# Fitting a nanobody to a YlxR domain protein

A surface that mixes hydrophobic side chains with polar and charged ones poses a chemical problem: a binder must bury the first kind while compensating the second for the water it displaces. Here that surface lay on the helices and C-terminal tail of a YlxR domain-containing protein from unclassified Candidatus Arthromitus.

Target sequence: MKAKGILIRKCIGCNERKNKNELIRICRTTSNSVEIDLTYKMEGRGAYICNNNLTCLNDSIKFNKISRALKVEIPSEIVTELQKRIDKF

Starting nanobody: DVQLVESGGGVVQPGGSLRLSCVASGYTGSFFLMGWYRQAPGKEREKVAHILIGGYTDYADSAKGRFTISRDESKNTVYLQMNSLRPEDTAAYYCRAFSADRNAHYWGQGTLVTVSS

Computed backbone of the complex, before any changes:
């Protein structure tokens, strides 16, 4: 069994540590594509953002936090998909 | 007090066009998200289109290719250009905005669009 701490990641928006199931993982794969990783197991550099907080997404976009964390430009369709997954409306 | 006021609704024949506007007052920052929703009689409210900071747009399938969302970067105003209107587009159209610094969602009172011959 994995240790409990291995399930904890920091949201790049609010900097709070949360369980992975409270977060969406965005992954820069080994082929340099950017994908939303629903498995949390894709190979590559990952960044995490709260799955229920539009302010975290706003801050991430405004300050380029996802691009900086992944060291790659983020496709616009990834941004809109994140909004859809986080937004309740 | 933040208020969203929609305008531009009315009665139009099928194939016609309308342009909806939504002006926000009582807020001096930029909204993270502005968008349009609609609710036809007896149906649930549904998303039509969103626009985010940075100009990212997203459309419901029913709106793609016919509707265009835009915002005035100097004002807290969002628009919906509706072309090739169909009877199934008949609904009350509501403006929505989300303020990140207030962590709050705002809704307008709606503007009615009727598409009939």
């Amino acid at each position: 069994m994995k240790a409990k701490g291995i399930l904890i990641r920091k949201c790049i928006g609010c900097n709070e540590r949360k369980n992975k199931n409270e977060l969406i993982r965005i992954c820069r794969t080994t082929s340099n594509s950017v994908e939303i990783d629903l498995t949390y197991k894709m190979e590559g550099r990952g960044a995490y953002i709260c799955n229920n907080n539009l302010t975290c997404l706003n801050d991430s976009i405004k300050f380029n936090k996802i691009s900086r964390a992944l060291k790659v430009e983020i496709p616009s369709e990834i941004v809109t998909e994140l909004q859809k997954r986080i937004d309740k409306f | 007090d933040v208020q969203l006021v929609e305008s531009g609704g009315g009665v139009v024949q099928p194939g016609g066009s309308l342009r909806l506007s939504c002006v926000a007052s009582g807020y001096t920052g930029s909204f993270f998200l502005m968008g349009w929703y609609r609710q036809a009689p007896g149906k649930e409210r549904e998303k039509v289109a969103h626009i985010l900071i940075g100009g990212y747009t997203d459309y419901a399938d029913s709106a793609k290719g016919r509707f265009t969302i835009s915002r005035d970067e100097s004002k807290n105003t969002v628009y919906l250009q509706m072309n090739s209107l169909r009877p199934e587009d008949t609904a009350a159209y509501y403006c929505r905005a989300f303020s990140a610094d207030r962590n709050a969602h705002y809704w307008g009172q709606g503007t009615l669009v009727t598409v009939s011959s």

Nothing was measured in a lab; every structure and outcome here was computed. Residues are numbered sequentially along each chain, without an antibody numbering scheme. Every edit was made to the binder, and each design was compared with the baseline, the best design up to that point.

## 1. D58→N

Checked by computation, D58→N looked like a downgrade. In CDR2, D58 had packed against target K84 and formed a salt bridge with it. Asparagine only grazed target T80 and K84, and binder I53 lost contact with target I61. Still polar but now uncharged, the side chain may have surrendered one interaction without supplying another.

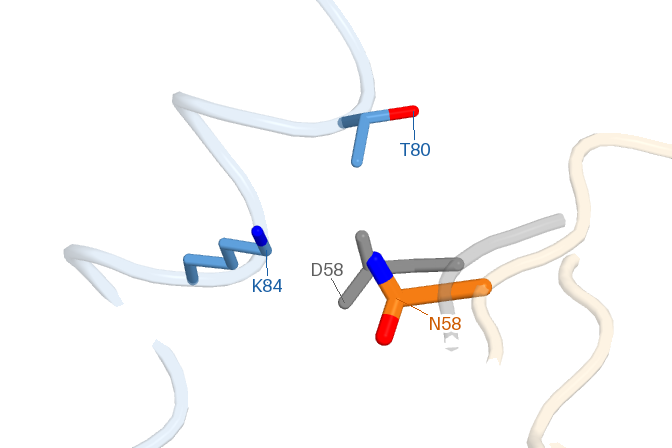
D58→N beside target T80 and K84, with the old side chain gray, the new one orange and target residues blue. Here and below, any dashes link polar atoms that lie close in one sampled model; the description keeps to bonds found in a majority of the models.

## 2. L33→W/L52→I

L33→W/L52→I strongly disfavored predicted binding. Both leucines, in CDR1 and CDR2 respectively, had packed against target Q83, and the variant could not be placed reliably. Added bulk or altered branching might have been responsible, but the edits were not separated.

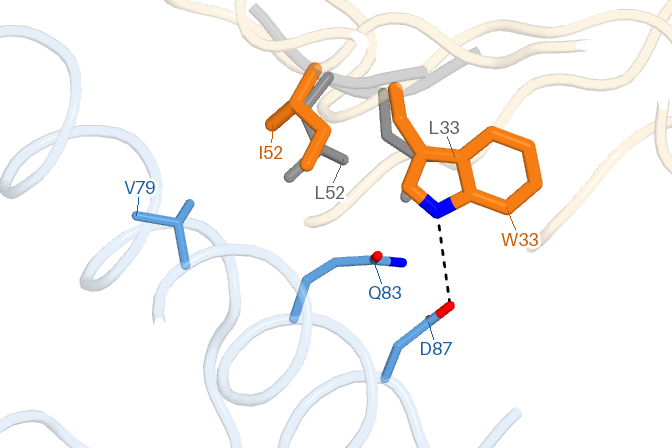
L33→W/L52→I with target V79, Q83 and D87.

## 3. G54→L/R102→L

The G54→L/R102→L variant's predicted affinity was higher than the baseline's. Neither original residue had touched the target steadily. The new CDR2 leucine packed against target I61, while L102 in CDR3 still made no steady contact, and binder D58 lost its salt bridge. The added hydrophobic contact was a plausible cause, although neither edit was tested alone. Both were carried forward.

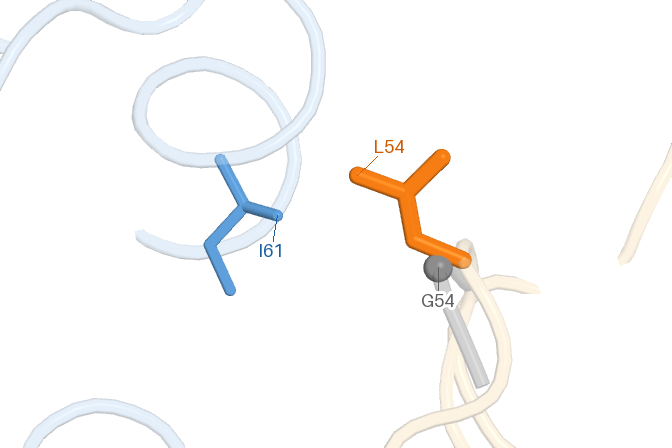
G54→L beside target I61.

## 4. D58→N/N103→R

With D58→N/N103→R, affinity was expected to fall sharply. D58 had rested against target T80 and K84, and N103 in CDR3 had hydrogen-bonded to target T55. The variant had no dependable pose, leaving each edit's role unclear.

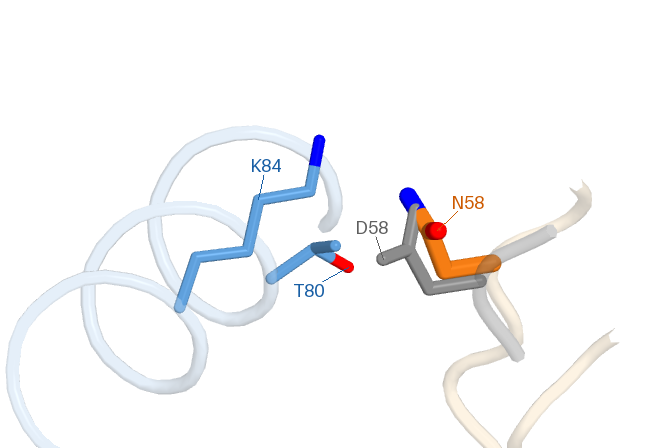
The D58→N edit with target T80 and K84.

## 5. D58→N

Applied alone to the baseline, D58→N heavily disfavored modelled binding. The contacts with target T80 and K84 again gave way to an uncertain placement, so this edit could have accounted for design 4 by itself. Because this baseline already lacked the salt bridge, breaking that bond could not explain the drop.

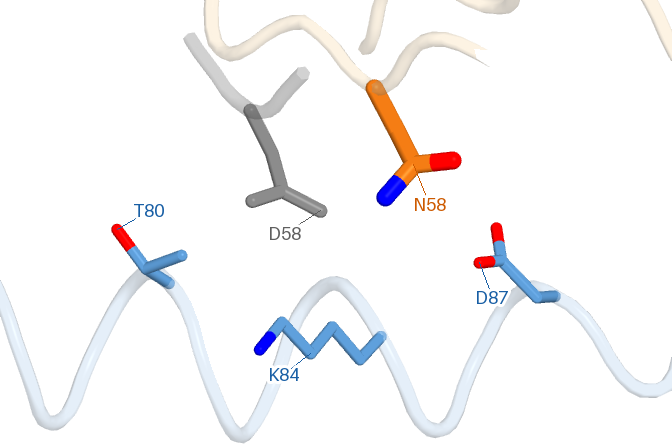
D58→N with target T80, K84 and D87.

## 6. S30→D

The S30→D variant was predicted to bind about as well as the baseline. Neither side chain at this CDR1 position made steady target contact, which probably explained why the added charge mattered little. The edit was not kept.

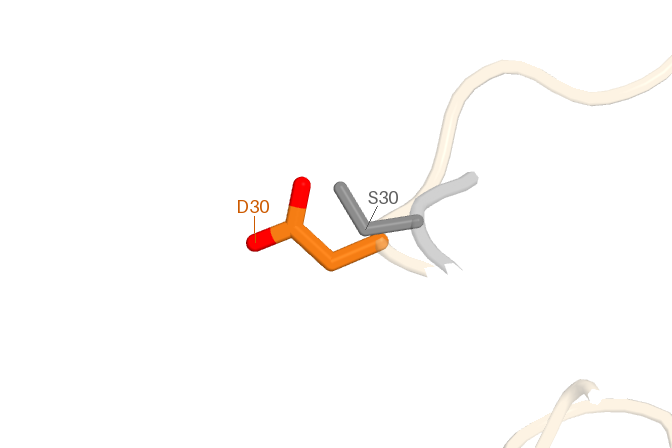
S30→D, with no target residue close enough to be drawn.

## 7. L54→V

In silico, binder L54→V looked like a major downgrade. Valine still touched target I61, but neighboring binder I53 lost its packing on target I61 and K62. Binder D58 regained its salt bridge to target K84 without rescuing the design. Leucine's longer reach may have helped seat the whole loop.

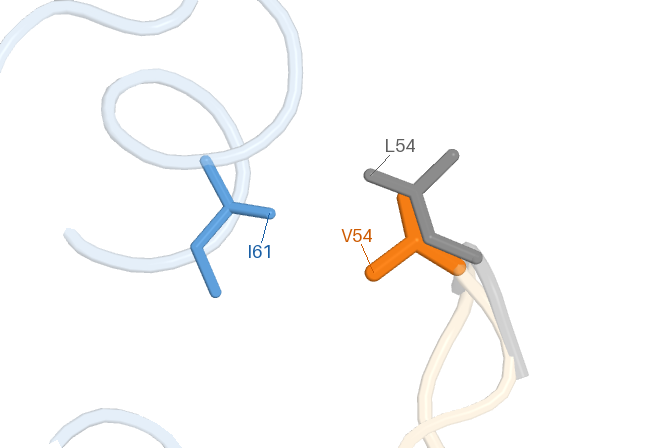
Binder L54→V beside target I61.

## 8. F98→A

F98→A in CDR3 weighed heavily against predicted binding. The phenylalanine had packed on the target's L54, and with alanine no reliable complex emerged. A methyl group probably could not replace the ring's cover of that hydrophobic residue.

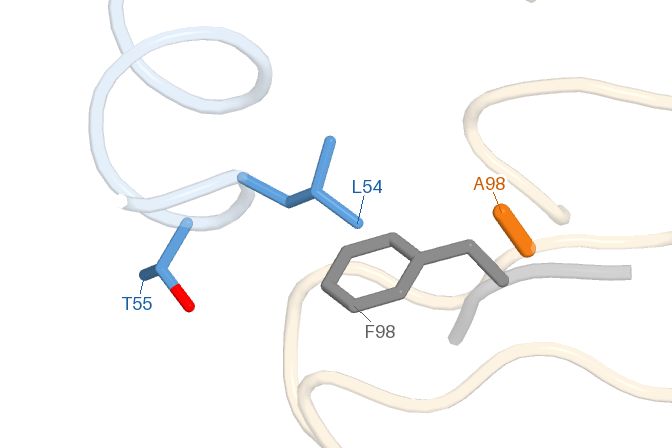
F98→A with target L54 and T55.

## 9. F32→T

The F32→T variant's computed affinity was far below the baseline's. From CDR1, F32 had lain across target L54, L57, N58 and I61, a largely hydrophobic helix face. Threonine left the binder's position unresolved, presumably because it was too small and polar to cover that patch.

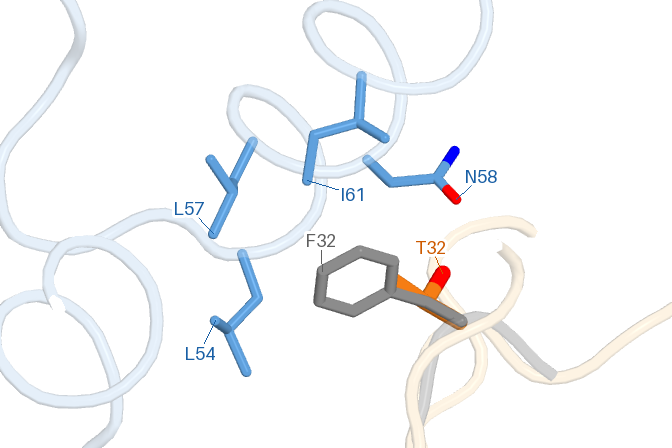
F32→T laid onto the earlier design's pose, with target L54, L57, N58 and I61.

## 10. H105→I

Carrying H105→I, the binder was expected to lose much of its affinity. This CDR3 histidine had packed against the target's terminal F89, and the variant settled into no convincing pose. Isoleucine is more hydrophobic, so the result suggested that histidine's flat shape or polarity mattered more than greasiness.

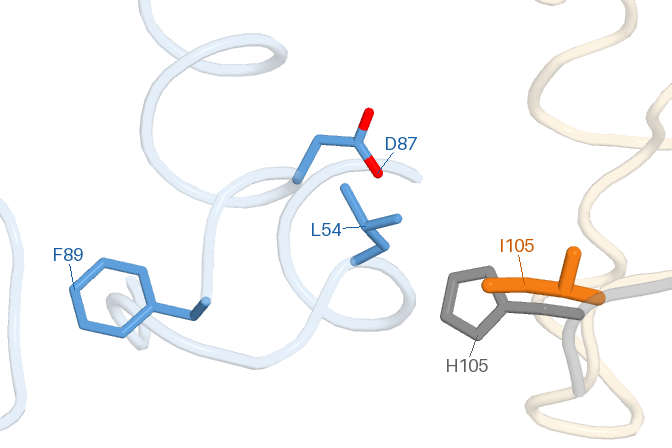
H105→I with target L54, D87 and F89.

## 11. H50→T

Introduced into the baseline, H50→T favored predicted binding. Both histidine and threonine at this CDR2 position hydrogen-bonded to target Q83, so the contacts did not explain the gain. A smaller side chain may have made the bond with less crowding. The edit joined the baseline.

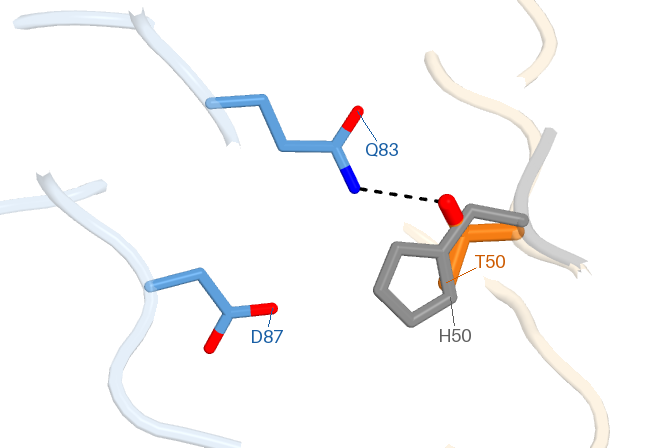
H50→T with target Q83 and D87.

## 12. L52→V

The L52→V variant bound far worse in the model. Valine packed on target Q83 just as leucine had, and no lost contact accounted for the drop. Being shorter and branched nearer the backbone, it may have fitted less snugly.

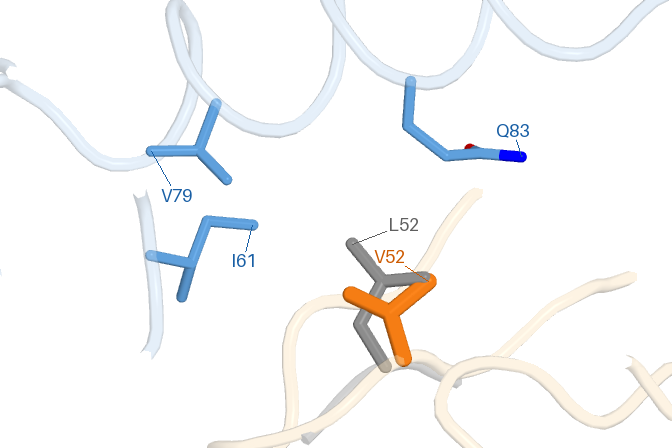
L52→V with target I61, V79 and Q83.

## 13. Y56→H

On computation, Y56→H appeared to be a step down. Histidine preserved this CDR2 position's packing on target S76 and V79, and binder N103 gained a hydrogen bond to target T55. However, binder I53 lost target I61 and K62. The smaller, more polar ring may have supported the loop less well.

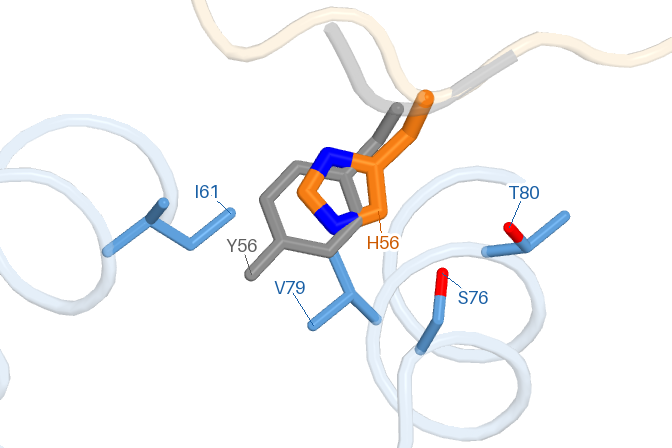
Y56→H with target I61, S76, V79 and T80.

## 14. L52→F

L52→F within CDR2 strongly disfavored computed binding. Phenylalanine still packed on target Q83, and binder N103 gained a hydrogen bond to target T55. But binder I53 lost target I61 and K62, and binder A100 lost its packing on target T55. With both smaller and larger replacements faring badly, this position seemed to need leucine's particular shape.

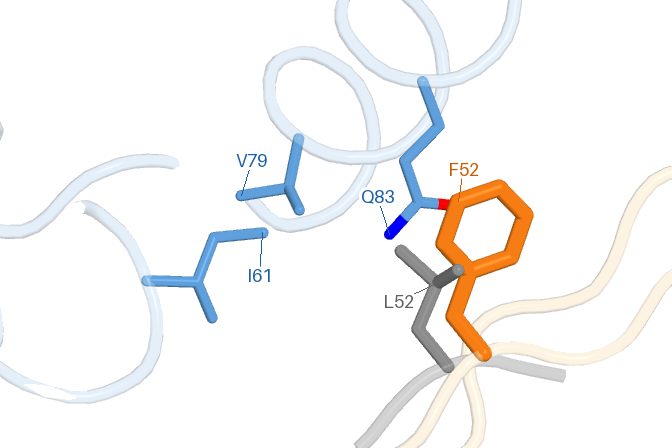
L52→F with target I61, V79 and Q83.

## 15. L54→Y/R96→K

Predicted affinity for the L54→Y/R96→K variant was much lower than the baseline's. Tyrosine kept leucine's contact with target I61, reached target K62 and hydrogen-bonded to target N58. In CDR3, lysine kept arginine's salt bridge to target D87 but lost its packing on target F89.

Elsewhere, binder L33 packed on target D87, binder Y37 hydrogen-bonded to it, and binder R45 reached target F89. Meanwhile, binder I53 lost target I61 and K62, and binder H105 lost target F89. The new contacts apparently did not make up for those displaced, though neither edit could be blamed individually.

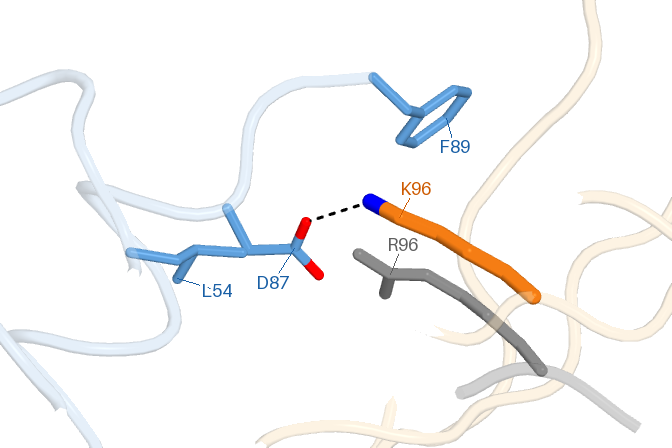
The R96→K edit with target L54, D87 and F89.

## 16. D58→L

With D58→L, affinity was expected to rise. In this baseline, D58 had packed on target T80 and K84 and once more formed the K84 salt bridge. Leucine instead packed on target Q83 and K84, while binder framework residue K47 gained a hydrogen bond to the backbone of target F89.

Glutamine and lysine carry hydrocarbon stretches beneath their polar tips. Covering these may have repaid the lost charge pairing in a way that asparagine could not. The edit was kept.

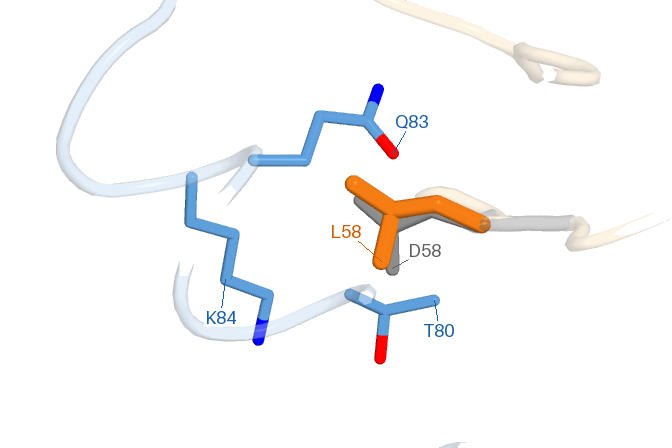
D58→L with target T80, Q83 and K84.

## What this target wants from a binder

Design 16 was the best overall, combining H50→T/G54→L/D58→L/R102→L. It had a confidently modelled interface and was predicted to bind far better than the starting nanobody.

Final sequence: DVQLVESGGGVVQPGGSLRLSCVASGYTGSFFLMGWYRQAPGKEREKVATILILGYTLYADSAKGRFTISRDESKNTVYLQMNSLRPEDTAAYYCRAFSADLNAHYWGQGTLVTVSS

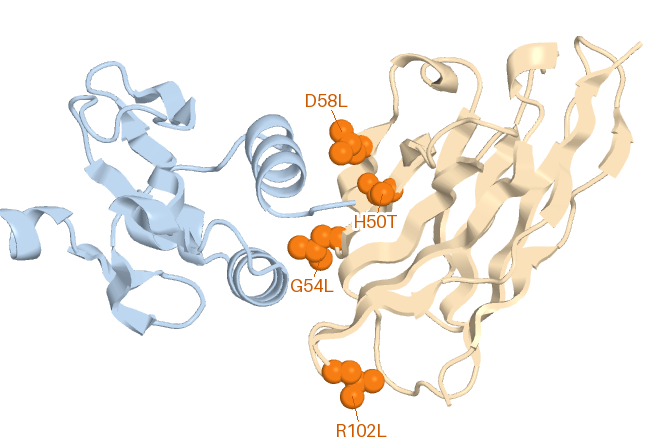
The final complex, with the target pale blue, the binder pale orange and side chains that differ from the start as orange spheres.

The predictions favored large aromatic side chains at binder positions 32 and 98, covering the hydrophobic helix face around target L54. Binder I53 and L54 extended that cover at target I61. Along the next helix, the preferred binder residues were tyrosine at 56 against target S76 and V79, leucine at 52 and 58, and a small hydrogen-bonding threonine at 50 facing target Q83.

At the tail, binder Y37, R96, H105 and W107 surrounded target F89, with R96 also pairing with target D87. Of these, only H105 was tested alone, and histidine was strongly preferred to isoleucine.

The predictions argued against shrinking the aromatic residues, resizing the leucines at binder positions 52 and 54, or placing asparagine at 58. They also discouraged trading away packing for polar bonds: several designs gained a hydrogen bond or salt bridge yet fared worse, and each had lost the contacts between binder I53 and the target helix.